Antibody substitutions against a Helicobacter dihydroneopterin aldolase/epimerase domain

Target, a dihydroneopterin aldolase/epimerase domain-containing protein from an unclassified Helicobacter: MQSLTLIIENFELEAIIGILDFERKIPQKILLEGVFTYDYHDKDFIDYIRVKNLIKELLETKQYGLIEEALLDIIKHLKQNFNPITSISLTLKKPQITNDCIVGVKVNKTF

Starting antibody Fv: VH: QVQLQESGPGLVKPSETLSLTCSVSGGSISYGQLTWIRQPPGKGLEWVGYILSGRITNYNPSLKSRITISVAPSKNHFSLELTSMTAADTAVYYCARDEQKENKFSIYWGQGTLVTVSS VL: DIVMTQSPVSLPVTPGEPASISCNSSQSLVNDFGINMLDWYLQKPGQSPKLMIYLASYRAFGVPDRFSGSGSGTDFTLKISRVEAEDVGVYYCMQSQQKPYTFGPGTRVDIK

Backbone model:
Amino acid sequence: MQSLTLIIENFELEAIIGILDFERKIPQKILLEGVFTYDYHDKDFIDYIRVKNLIKELLETKQYGLIEEALLDIIKHLKQNFNPITSISLTLKKPQITNDCIVGVKVNKTF
Amino acid sequence: QVQLQESGPGLVKPSETLSLTCSVSGGSISYGQLTWIRQPPGKGLEWVGYILSGRITNYNPSLKSRITISVAPSKNHFSLELTSMTAADTAVYYCARDEQKENKFSIYWGQGTLVTVSS
Amino acid sequence: DIVMTQSPVSLPVTPGEPASISCNSSQSLVNDFGINMLDWYLQKPGQSPKLMIYLASYRAFGVPDRFSGSGSGTDFTLKISRVEAEDVGVYYCMQSQQKPYTFGPGTRVDIK
Repeated sequence: MQSLTLIIENFELEAIIGILDFERKIPQKILLEGVFTYDYHDKDFIDYIRVKNLIKELLETKQYGLIEEALLDIIKHLKQNFNPITSISLTLKKPQITNDCIVGVKVNKTF
Repeated sequence: QVQLQESGPGLVKPSETLSLTCSVSGGSISYGQLTWIRQPPGKGLEWVGYILSGRITNYNPSLKSRITISVAPSKNHFSLELTSMTAADTAVYYCARDEQKENKFSIYWGQGTLVTVSS
Repeated sequence: DIVMTQSPVSLPVTPGEPASISCNSSQSLVNDFGINMLDWYLQKPGQSPKLMIYLASYRAFGVPDRFSGSGSGTDFTLKISRVEAEDVGVYYCMQSQQKPYTFGPGTRVDIK
């Protein structure tokens, strides 16, 4: 049994996210970064296209409030759909919300 | 399509607590913004408050500690409780849900329910 | 609280002609992100309010392009380029710059 890691970097999306009134109305650019550790058994692999598509679908349909709530819900759905995953590190950043920095939240979860 | 329907008593005695329920069909209420607005007969609109993601609340300070807005995710509805009712609270009460459709903002409203405060 | 005012109070219109409604706020509605926190609603007789314009100038889903919003700071305008009979009702502006969110007193649009 091998422990391998899928890496997704600079994943750009537009989504409704945040608790400020205008954030509920206008989609904003977000950046995601993820590291997904999984158990590799014979030809079993994690298809990164399916991972990206699930993340995209959740963010486009759920209209999350807090970044923390979004990350925790996404991690739950990823584990449900990709059972071999043993840990997820997922970061969501809001690069356009401030003029002088990029803010975001990272969640690390081990199963 | 998302649909909302208010339900509750049409008549409330002074000093009693109003309890209204908004039933939502066609979408989950676990995330997103759910709002209560009211309109006294023949008058303009007044914001009551909202609940965001089932836990983040913001209430009109004029109603202060009399308001509670909450969700019941298992029944897919959310509620307004307003304590110590007076004649000034007589109004049509509307529930609403914020939505995005085809990348444009939208709000879905209930039909409204008249609540009269009378002895 | 931010006080919202509207003019005119009543606006009789002829179908096919333009209409214009003004909304003013007691404080600036520009937030820290440069966004004007002003929405417009239409309440047709006997109906729930309907969002028409959000954040000063964006049309809500399903709103015809004859409706437009403009303005910044404390002065805002809703325009209807060619009024139709279905446009009658009371138009309210609402600010979401600070809580409590507050509405203007309304402008009644009726057919002449």

H: marks heavy-chain residues and L: light-chain residues, while target residues have no prefix. Numbering runs sequentially along each chain. All structures and binding effects here are computed, and none is measured in a laboratory.

The site has two main stretches. One runs from I16 to P27, mixing hydrophobic side chains with the helical D21, F22, R24 and K25, and has I97 nearby. The other includes loop residues K62 to L66 and the helical acids E69 and D73. The light chain gathers around F22 and K25, while the heavy chain spans both stretches. Each variant is built on the working design, the best so far, and compared with it.

1. What does H:F105→Y do in CDR-H3? Prediction: no appreciable change. Phenylalanine rests against K25, and tyrosine keeps that contact while reaching R24. H:Q100 also gains a hydrogen bond to the R24 backbone. Either ring appears to suit the long hydrocarbon stem of the lysine, and the starting sequence remains the working design.

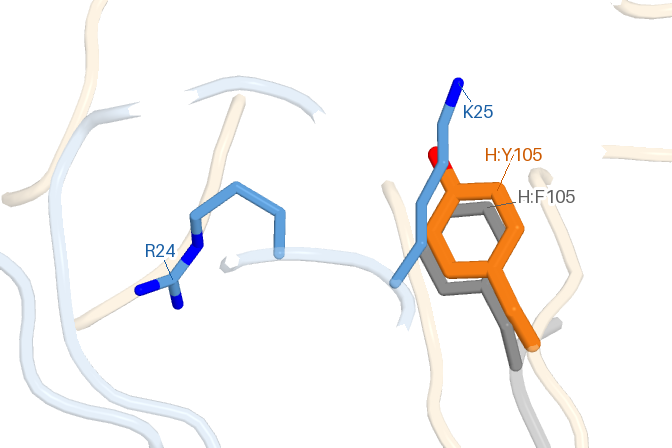
H:F105→Y beside R24 and K25, with the old side chain gray, the new one orange and target residues blue. In every panel, a dashed line is a polar contact in that particular model; the text follows the consensus of the predictions, so the two can differ.

2. How does H:E99→D, also in CDR-H3, fare? Prediction: neither gain nor loss. Glutamate only grazes Q63, whereas the shorter aspartate forms a hydrogen bond with it. Such a bond may do little more than replace one to water. H:E99 stays.

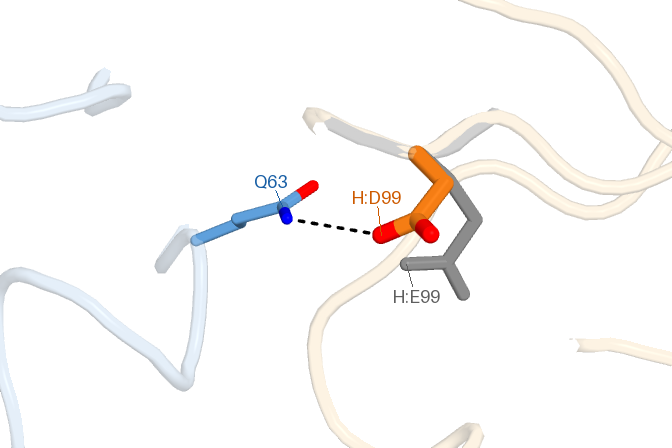
H:E99→D shown with Q63.

3. What follows from H:G32→P in CDR-H1 together with H:R55→H in CDR-H2? Prediction: a gain. Proline, like glycine, only skims R24 and Q63, and adds a faint contact with K62. Histidine replaces arginine's salt bridge to E69 with a hydrogen bond. Proline may stiffen its loop, and histidine has less flexibility to give up on binding than arginine, but neither is tested alone. Both enter the working design.

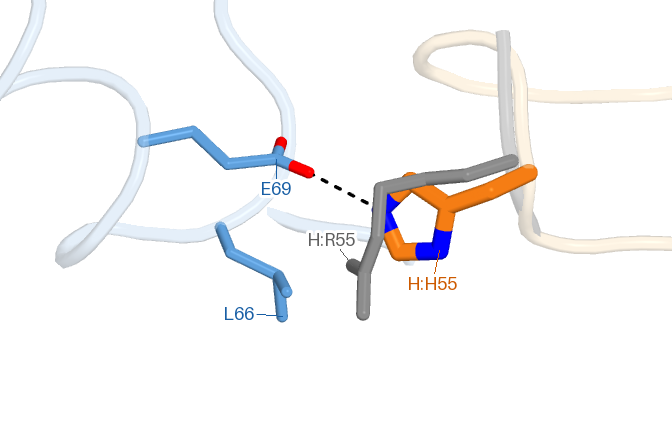
H:R55→H shown with L66 and E69.

4. What is the effect of H:I56→L in CDR-H2? Prediction: essentially none. Isoleucine lies against L66, while leucine, branching one carbon farther out, only brushes L66 and I19. This hydrophobic contact seems to tolerate a looser fit. H:I56 is retained.

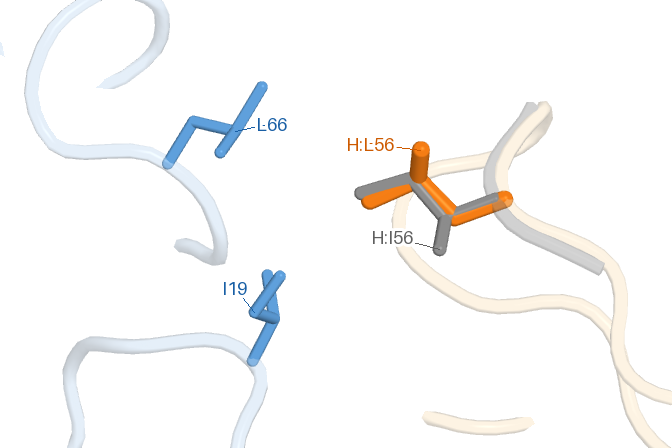
H:I56→L shown with I19 and L66.

5. How do L:I35→Y and L:M37→L act together in CDR-L1? Prediction: the pair brings a gain. Isoleucine contacts F22, and the larger tyrosine covers both F22 and I26. Leucine, meanwhile, draws back from D21 and F22, which methionine lies against. Wider coverage of the hydrophobic patch is a plausible reason, though the two effects cannot be separated. Both substitutions are carried forward.

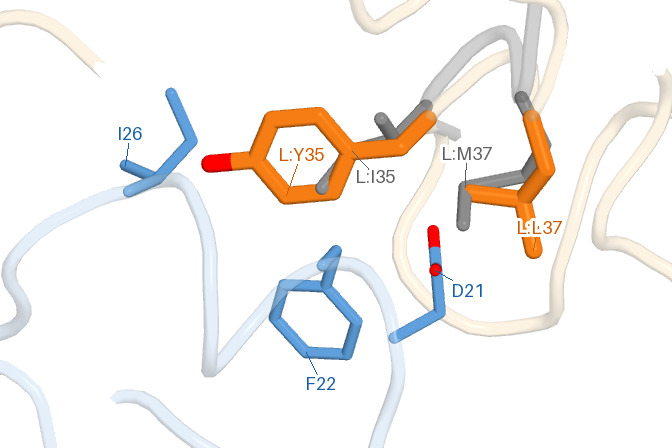
L:I35→Y and L:M37→L shown with D21, F22 and I26.

6. What happens with H:L52→A and H:S53→G in CDR-H2? Prediction: a large loss. Leucine nestles against I19 and R24, but alanine makes no lasting contact with the target. Glycine gives up serine's hydrogen bond to E69. H:Y31 picks up a contact with E69, yet removing hydrophobic bulk and a polar link side by side probably leaves this loop with little grip. Neither substitution is kept.

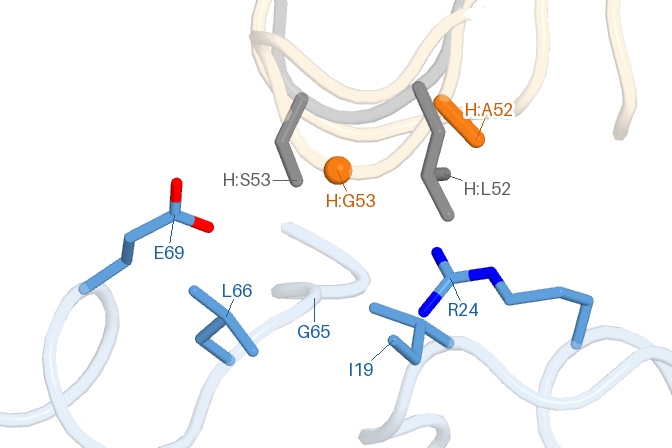
H:L52→A and H:S53→G shown with I19, R24, G65, L66 and E69.

7. Where do H:Q100→E in CDR-H3 and L:Y35→L in CDR-L1 leave the design? Prediction: at a loss. Glutamine contacts I16 and Q63 and hydrogen-bonds to the K25 backbone. Glutamate keeps I16 and links to Q63 through a backbone hydrogen bond, but loses the K25 bond. Leucine still reaches F22 and I26, while L:L55 slips off F22 and H:F105 gains R24. A charge beside hydrophobic I16 or thinner coverage of F22 could be responsible. The pair is set aside.

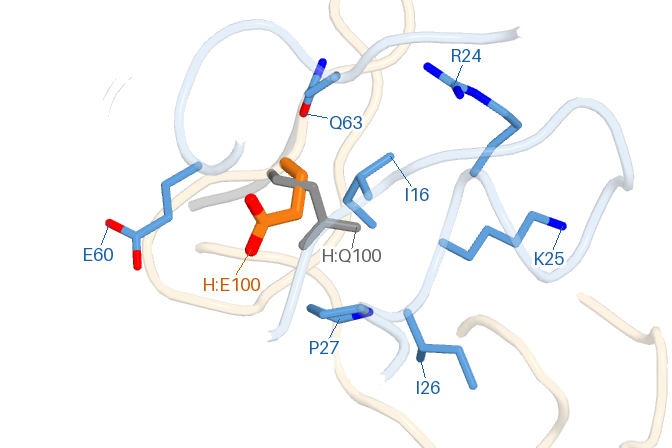
H:Q100→E shown with I16, R24, K25, I26, P27, E60 and Q63.

8. What about H:Q100→V on its own? Prediction: binding holds level. Valine sits against I16 and K25, with a backbone hydrogen bond to Q63. It too lacks glutamine's bond to the K25 backbone, so that missing bond alone is unlikely to explain variant 7. H:Q100 remains.

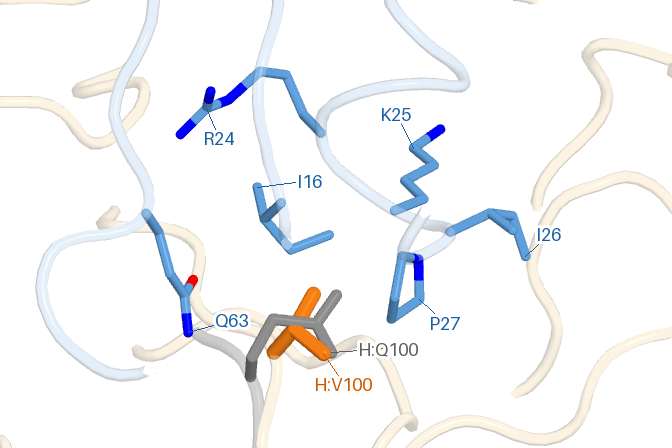
H:Q100→V shown with I16, R24, K25, I26, P27 and Q63.

9. What does L:S96→T do in CDR-L3? Prediction: no real difference. Serine and threonine both offer D21 a hydroxyl, and the hydrogen bond persists. The added methyl group brings closer contact with D21 but no evident benefit, so serine stays.

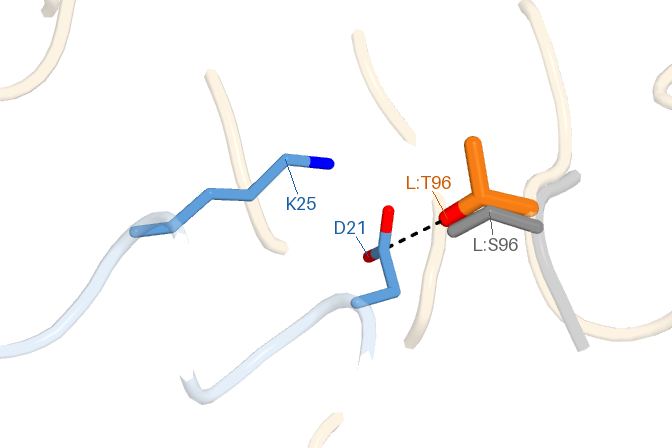
L:S96→T shown with D21 and K25.

10. How does L:F33→V in CDR-L1 fare with L:Y101→H in CDR-L3? Prediction: the result is neutral. Phenylalanine spans L20, F22 and I97, whereas valine reaches only F22. Histidine, like tyrosine, sits at the fringe of D21, and H:Q100 gains a hydrogen bond to the R24 backbone. The L20 and I97 contacts may be dispensable, unless the other changes offset their loss. The working design is unchanged.

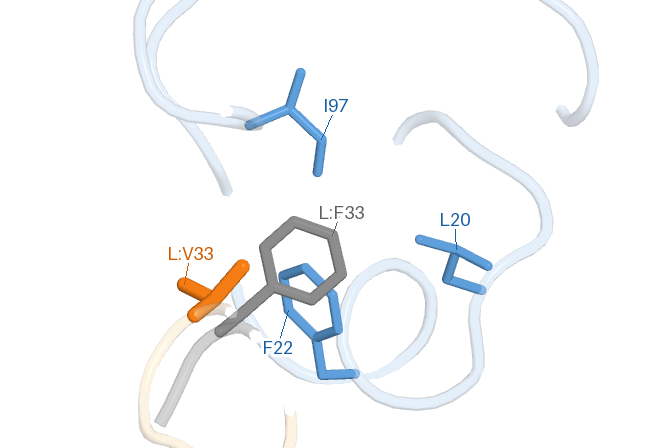
L:F33→V shown with L20, F22 and I97.

11. What comes of H:Q100→H in CDR-H3 with L:Y101→R in CDR-L3? Prediction: no net change. Histidine contacts I16, K25 and Q63, and hydrogen-bonds to the backbone of R24 in place of K25. Arginine turns tyrosine's glancing contact with D21 into a salt bridge. The cost of stripping water from both charges may cancel that attraction. Neither substitution is adopted.

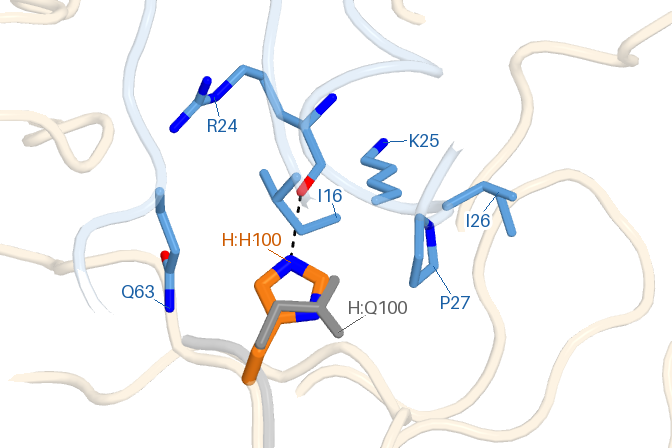
H:Q100→H shown with I16, R24, K25, I26, P27 and Q63.

12. What is the effect of L:D39→G in CDR-L1? Prediction: little changes. Aspartate forms a salt bridge with K25, and glycine leaves the target untouched. The bridge therefore seems to contribute little overall, perhaps because water serves these charges nearly as well. L:D39 is retained.

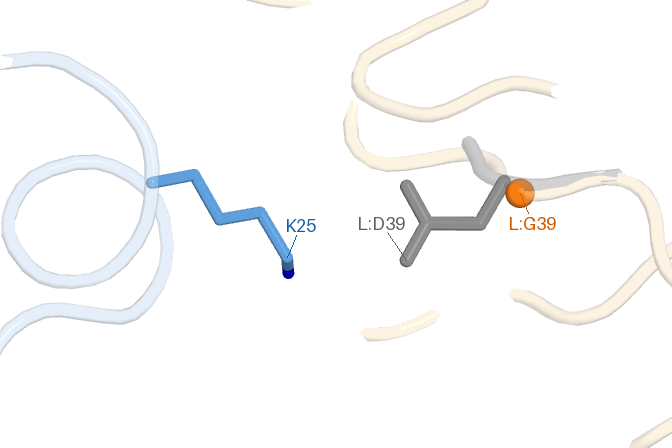
L:D39→G shown with K25.

13. How do H:D98→T in CDR-H3 and L:L55→D in CDR-L2 play out? Prediction: a loss results. Threonine hydrogen-bonds to Q63, which aspartate only grazes. At L:55, leucine's contacts with F22, K25 and I26 give way to a salt bridge with K25 and a close approach to the like-charged D21. Elsewhere, H:Y31 meets D73, L:S96 bonds to K25, and H:P32 takes over from H:Q100 against Q63. Lost hydrophobic contact and repulsion plausibly outweigh the new bonds, although H:T98 may share the cost. Both are dropped.

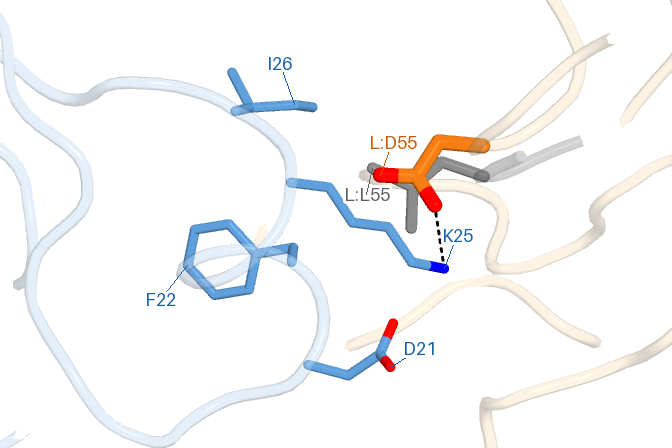
L:L55→D shown with D21, F22, K25 and I26.

14. What follows from H:S53→Y in CDR-H2 with L:F33→M in CDR-L1? Prediction: this variant shows a loss. Tyrosine lies against Y64 and E69 without serine's hydrogen bond. H:Y31 leaves Y64 for Q63 and R24, and H:Q100 gains a bond to the R24 backbone. Methionine keeps F22 and I97 but trades L20 for Q96. Since variant 10 tolerates a smaller residue at L:33, crowding at H:53 is the likelier cause, though it is not isolated. Neither is carried forward.

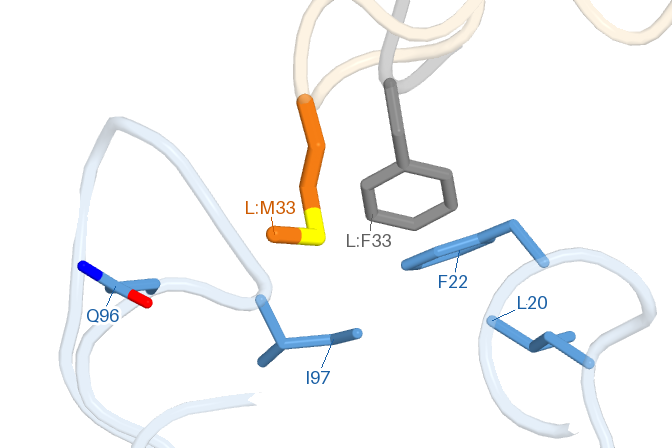
L:F33→M shown with L20, F22, Q96 and I97.

15. What does L:F33→Y do alone? Prediction: binding is much as before. The ring still covers L20, F22 and I97, and the added hydroxyl finds no hydrogen-bond partner on the target. The same hydrophobic surface appears to do the same job, and L:F33 stays.

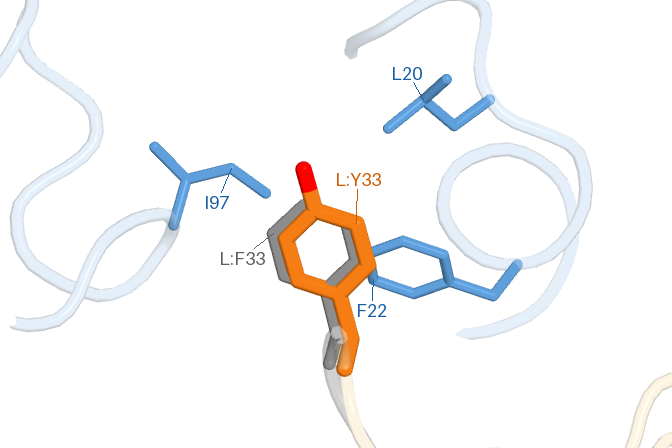
L:F33→Y shown with L20, F22 and I97.

16. How does H:S53→D fare in CDR-H2? Prediction: a gain. Serine hydrogen-bonds to E69, whereas aspartate bonds to the backbone of G65 and L66 and rests against G65 and E69. H:Y31 gains a contact and a hydrogen bond with D73, and H:P32 replaces H:Q100 against Q63. An acid beside E69 might be expected to repel it, but a short carboxylate is well suited to backbone NH groups, and this anchoring probably prevails. H:D53 joins the working design.

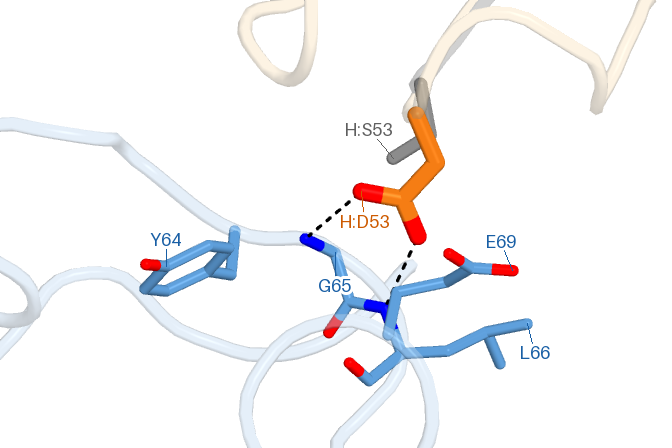
H:S53→D shown with Y64, G65, L66 and E69.

17. What happens with H:Y31→H in CDR-H1 and L:L55→W in CDR-L2? Prediction: the loss is large. Histidine keeps K62 and Y64 but loses tyrosine's contact and hydrogen bond with D73. Tryptophan touches the same F22, K25 and I26 as leucine. Around them, H:H55 loses its E69 bond, L:F33 leaves L20 and L:Y35 leaves I26. New links from H:Y50 and L:K99 to D21, and from L:Y54 to I26, do not compensate. The shorter histidine, the bulkier tryptophan or both may shift the whole fit. The pair is discarded.

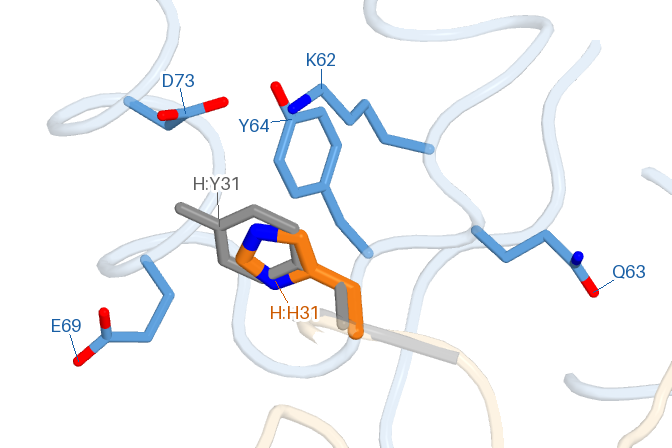
H:Y31→H shown with K62, Q63, Y64, E69 and D73.

The best design overall is variant 16, which carries H:G32→P, H:S53→D, H:R55→H, L:I35→Y and L:M37→L. It shows a large predicted gain over the starting antibody, and its interface is modelled with confidence.

Final sequence: VH: QVQLQESGPGLVKPSETLSLTCSVSGGSISYPQLTWIRQPPGKGLEWVGYILDGHITNYNPSLKSRITISVAPSKNHFSLELTSMTAADTAVYYCARDEQKENKFSIYWGQGTLVTVSS VL: DIVMTQSPVSLPVTPGEPASISCNSSQSLVNDFGYNLLDWYLQKPGQSPKLMIYLASYRAFGVPDRFSGSGSGTDFTLKISRVEAEDVGVYYCMQSQQKPYTFGPGTRVDIK

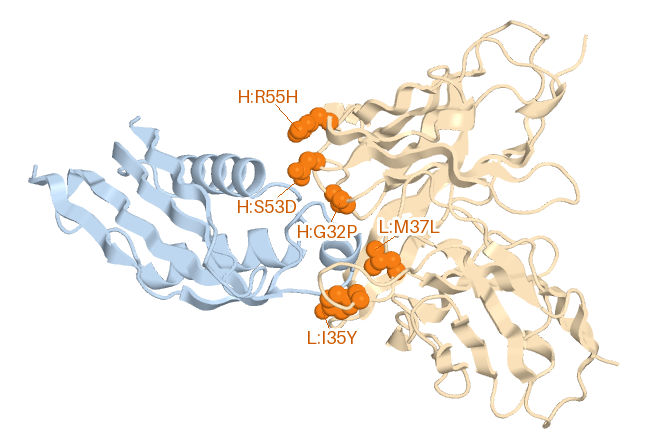
The whole final complex, with the target pale blue, the binder pale orange and side chains that differ from the start as orange spheres.

What does this target want from a binder? Along G65, L66 and E69, the predictions favor compact polar side chains in CDR-H2. Aspartate at H:53, bonding to the target backbone, is the only substitution with a predicted gain on its own. Histidine at H:55 bonds to E69 and is favored together with proline at H:32. Nearby, the preferred arrangement keeps leucine at H:52 against I19 and R24, and tyrosine at H:31 reaching from K62 and Y64 to D73.

Around F22 and I26, the predictions favor hydrophobic coverage, with tyrosine at L:35, introduced alongside leucine at L:37, and a medium-sized leucine at L:55. There is more latitude elsewhere: either phenylalanine or tyrosine suits L:33 and H:105, serine or threonine suits L:96, and H:100 accepts glutamine, valine or histidine. Salt bridges to D21 and K25 show no clear predicted benefit.

The predictions weigh against trimming H:52 and H:53 together. They also suggest avoiding a large ring at H:53, an acid or tryptophan at L:55, histidine at H:31, and glutamate at H:100 combined with leucine at L:35. Each of these warnings comes from a paired substitution, so the share of any single residue remains uncertain.